# Editing an antibody Fv against a DUF3718 domain-containing protein

The site on this DUF3718 domain-containing protein from Colwelliaceae is a patch of helices and loops crowded with lysine and arginine. These flexible side chains carry charged tips on long hydrocarbon stems, and burying them costs favorable contact with water. All structures and binding changes below were computed, not measured.

Target: MKVTYYIVFFVFTYTLLPTPSYAFNISKNICEYIAADDKKRLRKLLKQNRLKLRKLFTHISCNADNMLIFAAKRKTNKVGELLVKKLPKEVLKEHLAETESLSPEIATLIKERIK

Starting Fv: VH: DVQLQESGPSLVKPSQTLSLTCSVTGDTRGVFGWSWIRKFPGNRLEYMGYVAKDGETGYNPSLKSRISITRDTSKNQYYLDLNSVTTEDTATYYCANDDSDYWGQGTLVTVSA VL: DIVLTQSPATLSVTPGNSVSLSCRASQSVLKLLHWYQQKSHESPRLLIKFASTLESGIPSRFSGSGSGTDFTLSINSVETEDFGMYFCQQGLSDPDTFGGGTKLEIK

Numbering is sequential along each chain. Antibody residues are marked heavy or light; unmarked residues belong to the target. Each step edited the baseline, the best design up to that point.

## 1. Heavy position 52

A was changed to L at heavy position 52, in CDR-H2. The starting design had no reliable pose, so the alanine's contacts were unknown. Predicted binding improved greatly, and the edit was kept. Leucine packed against R54, probably giving the arginine's stem a nonpolar surface to rest on.

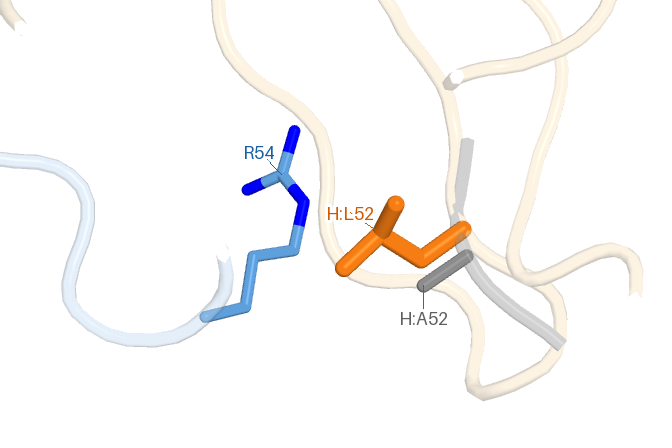
Heavy A52L beside R54, with the old side chain gray, the new one orange and target residues blue. Each close-up shows one of several predicted models, with close polar atoms joined by dashes; the text counts only contacts that most of the models share.

## 2. Heavy position 54

D, which only grazed R113, became E at heavy position 54. The modelled complex was tighter and became the baseline. Glutamate formed a salt bridge with R113, packed on K89 and hydrogen-bonded to its backbone, while the heavy G30 backbone bonded to E90. The extra methylene apparently supplied the necessary reach.

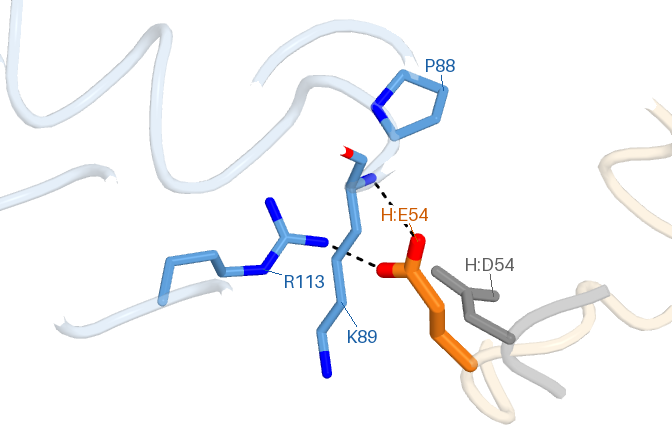
Heavy D54E with P88, K89 and R113.

## 3. Light positions 32 and 96

The edits were L to G at light position 32, which had packed on K55 and H59, and D to E at light position 96, which had paired with K52. They left the predicted association about level and were dropped. Glycine lost the packing, and glutamate switched to K55. Light L92 lost its backbone bond with K52, but heavy Y50 gained packing there, perhaps compensating.

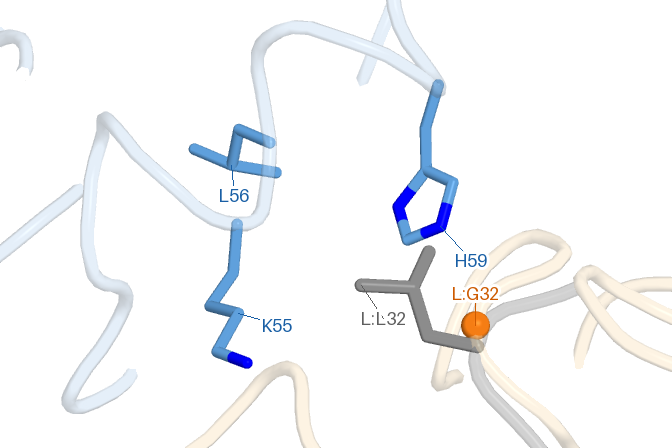
Light L32G with K55, L56 and H59.

## 4. Heavy position 30 and light position 91

G became S at heavy position 30, whose backbone bonded to E90, and G became A at light position 91, which skimmed K52 and K55. Predicted binding was essentially unchanged, so neither was kept. The E90 bond disappeared and heavy E54 lay near that like charge, possibly cancelling a new bond from the alanine's backbone to K52.

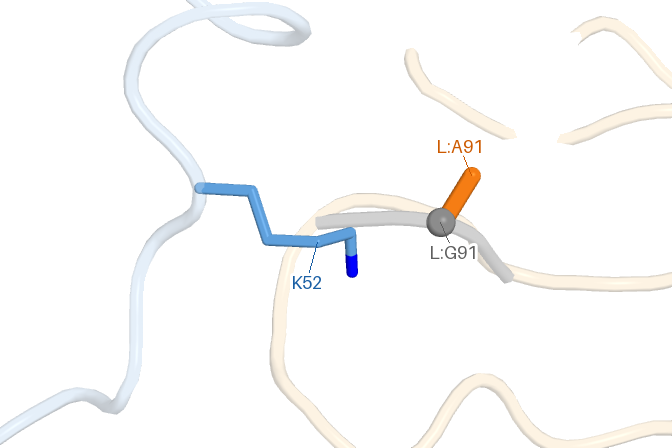
Light G91A beside K52.

## 5. Heavy position 29

R, in marginal contact with E90, became L at heavy position 29. The variant's expected affinity stayed near the baseline, which stood. Leucine made no lasting contact, and heavy G30 lost its bond to E90, suggesting that neither interaction mattered much.

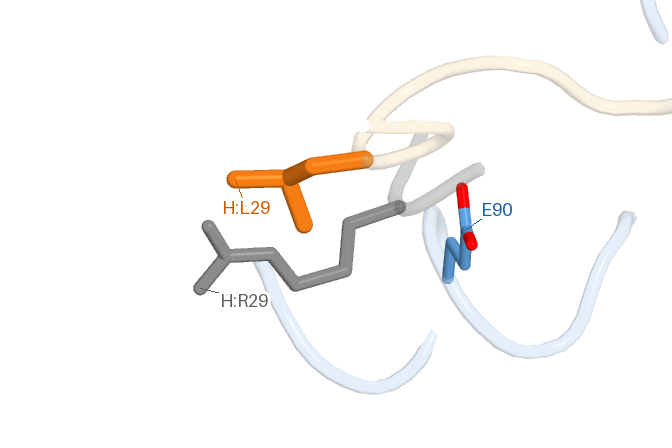
Heavy R29L near E90.

## 6. Heavy position 98

D became E at heavy position 98, in CDR-H3, where aspartate bridged R54 and K55 and bonded to K55 through its backbone. Following this edit, the Fv was predicted to bind more weakly, and aspartate was retained. Glutamate kept all those interactions, and light S28 gained packing on A23, so the contacts did not explain the decline.

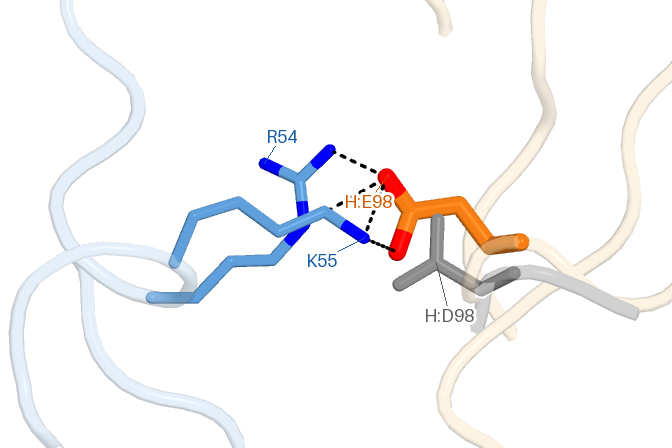
Heavy D98E with R54 and K55.

## 7. Light positions 50 and 91

F became T at light position 50, and G became D at light position 91. The old residues had only brushed T58 and the K52/K55 pair, respectively. Predicted binding improved, and both edits were kept. Threonine grazed H59, while aspartate packed and formed a salt bridge with K55, its backbone bonding to K52. Alanine had made that backbone bond in step 4, so the charge was a plausible contributor, although neither edit was isolated.

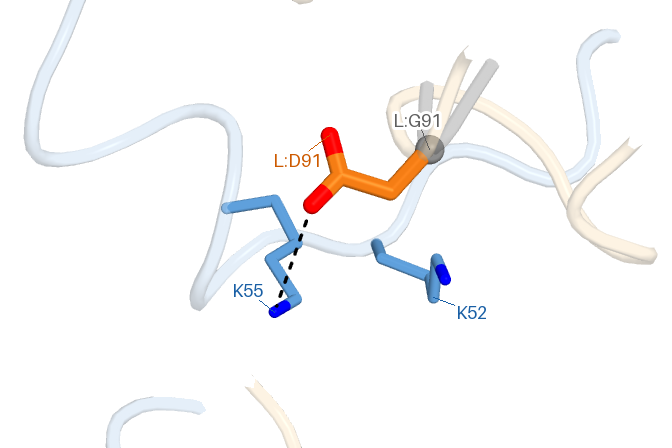
Light G91D with K52 and K55.

## 8. Light position 93

S, hydrogen-bonded to the N49 backbone, became A at light position 93. The modelled complex was about as tight, and serine stayed. Alanine made only glancing contact with N49 through K52, so the hydroxyl's bond appeared dispensable.

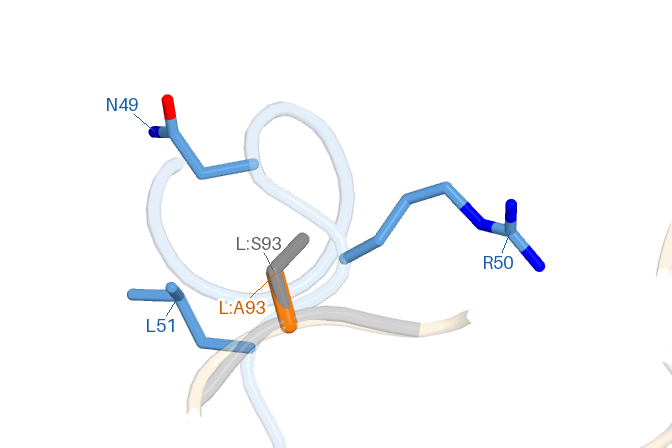
Light S93A with N49, R50 and L51.

## 9. Light positions 32 and 93

L became T at light position 32, and S became E at light position 93. Leucine had packed on K55 and H59, and serine had bonded to N49. Together the edits greatly weakened the predicted association and were discarded. Glutamate packed and paired with R50, but threonine held only H59. Heavy Y50 lost its R54 packing and heavy D98 its backbone bond to K55, suggesting that disruption at the center outweighed the new salt bridge.

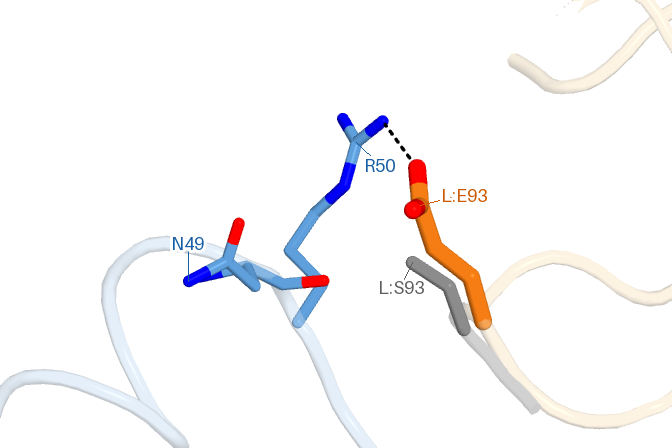
Light S93E with N49 and R50.

## 10. Heavy position 53 and light position 92

K, paired with E90, became L at heavy position 53, and L became I at light position 92, which packed on L51 and L56 and shared a backbone bond with K52. Predicted binding hardly moved, and the baseline stood. Isoleucine preserved those contacts. The lost salt bridge may have been offset by new contacts: heavy F32 with E90, light L30 with I60, and light S93 with the R50 backbone.

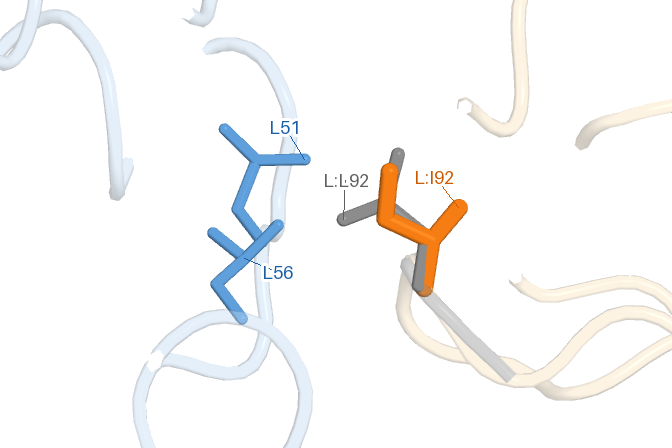
Light L92I with L51 and L56.

## 11. Heavy position 98 and light position 50

D, which bridged R54 and K55, became H at heavy position 98, and T, which grazed H59, reverted to F at light position 50. Expected affinity sank far below the baseline, and both edits were dropped. Phenylalanine packed on H59, but histidine made only a hydrogen bond to R54, and light D91 lost its K52 bond. Losing two salt bridges was the likeliest cause, though the edits were not separated.

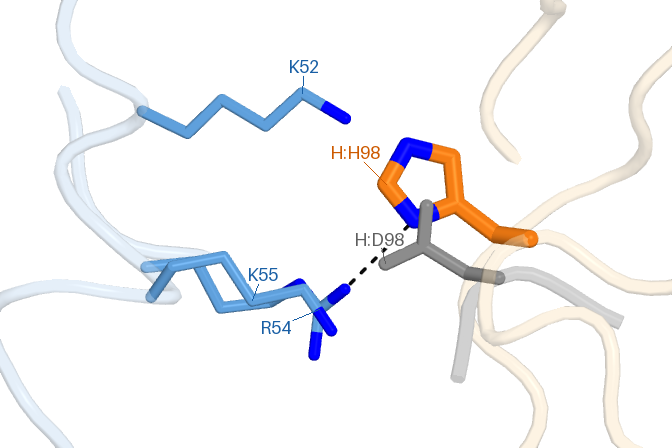
Heavy D98H with K52, R54 and K55.

## 12. Heavy position 58 and light position 92

G, which had no stable target contact, became F at heavy position 58, and L, resting on L51 and L56, again became I at light position 92. Following these edits, the Fv was predicted to bind more strongly, and both were kept. The light L30 and light S93 contacts from step 10 returned. Phenylalanine stayed off the target, so any contribution from it was presumably indirect, and neither edit could be credited alone.

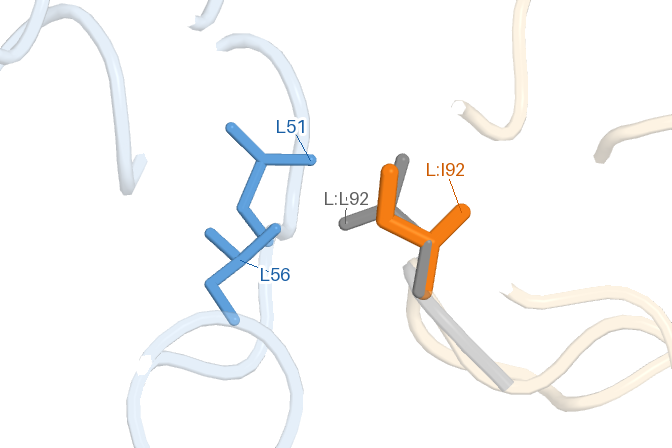
Light L92I, made alongside heavy G58F, with L51 and L56.

## 13. Light positions 94 and 95

D became E at light position 94, and P became T at light position 95. Aspartate had paired with K52 and made two backbone bonds to R50, which proline only skimmed. Predicted binding declined, and the pair was discarded. Threonine bonded to R50, but glutamate lost the salt bridge and one backbone bond. Light D91 and light S93 each lost a bond, and heavy F32 its R54 packing, consistent with a shifted CDR-L3.

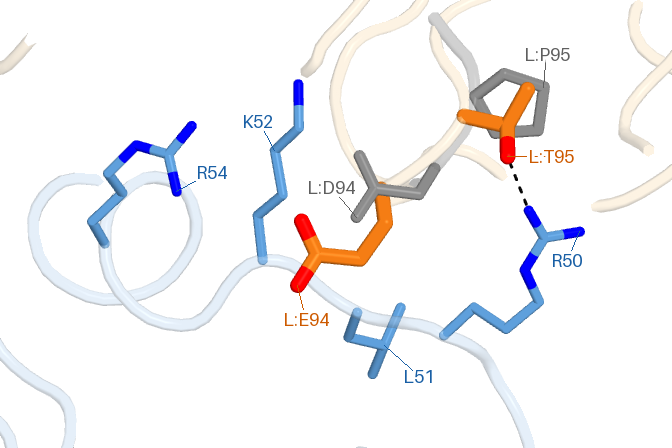
Light D94E and P95T with R50, L51, K52 and R54.

## 14. Light position 94

D, paired with K52, became E at light position 94, this time alone. The modelled complex was about as tight, and aspartate stayed. Glutamate lost the salt bridge but kept both R50 bonds. The previous decline therefore probably came from replacing the rigid proline, alone or in combination.

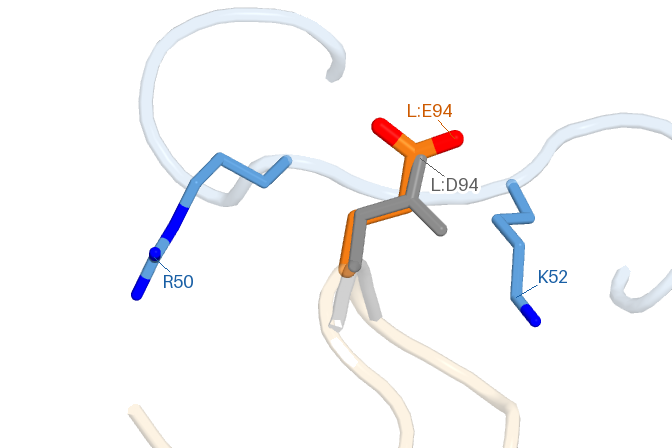
Light D94E with R50 and K52.

## 15. Light position 92

I, packed on L51 and L56, became Q at light position 92. The predicted association was little altered, and isoleucine stayed. Glutamine kept L51 and the backbone bond with K52, while light L32 moved from H59 to L56, perhaps filling in. Light S93 lost its R50 bond at no evident cost.

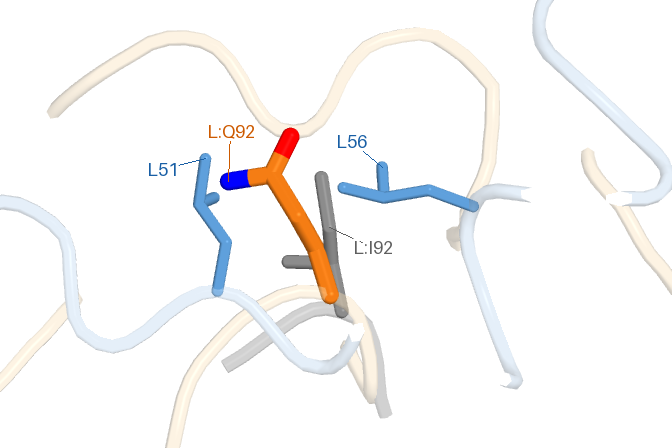
Light I92Q with L51 and L56.

## What the predictions favor

The best design came from step 12, carrying heavy A52L, D54E and G58F and light F50T, G91D and L92I. It had a confidently modelled interface and far better predicted binding than the start.

Final Fv: VH: DVQLQESGPSLVKPSQTLSLTCSVTGDTRGVFGWSWIRKFPGNRLEYMGYVLKEGETFYNPSLKSRISITRDTSKNQYYLDLNSVTTEDTATYYCANDDSDYWGQGTLVTVSA VL: DIVLTQSPATLSVTPGNSVSLSCRASQSVLKLLHWYQQKSHESPRLLIKTASTLESGIPSRFSGSGSGTDFTLSINSVETEDFGMYFCQQDISDPDTFGGGTKLEIK

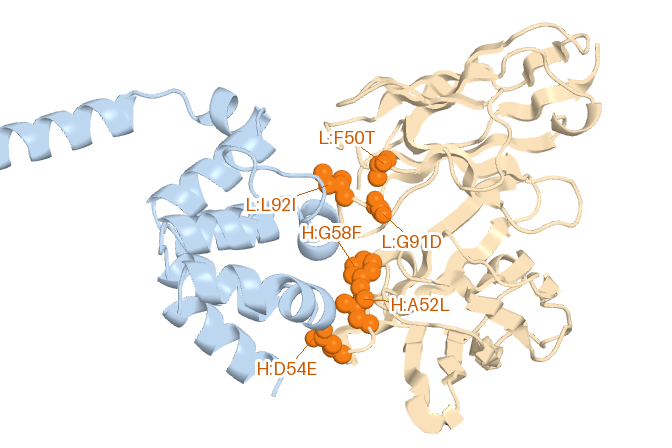
The final complex, with the target pale blue, the Fv pale orange and side chains that differ from the start as orange spheres.

The predictions favor acids that fit the target's basic residues: aspartate at heavy 98 for R54 and K55, the longer glutamate at heavy 54 for R113, and probably aspartate at light 91 for K55. Heavy D99 and light D94 and D96 completed the pairing with K55 and K52. Nonpolar packing is also favored, notably heavy L52 on R54, alongside heavy F32 and Y50. Light 92 tolerated several side chains, each keeping the backbone bond with K52.

The models argue against lengthening or neutralizing heavy D98, replacing light P95, and combining light T32 with light E93, where an added salt bridge came with lost contacts at R54 and K55.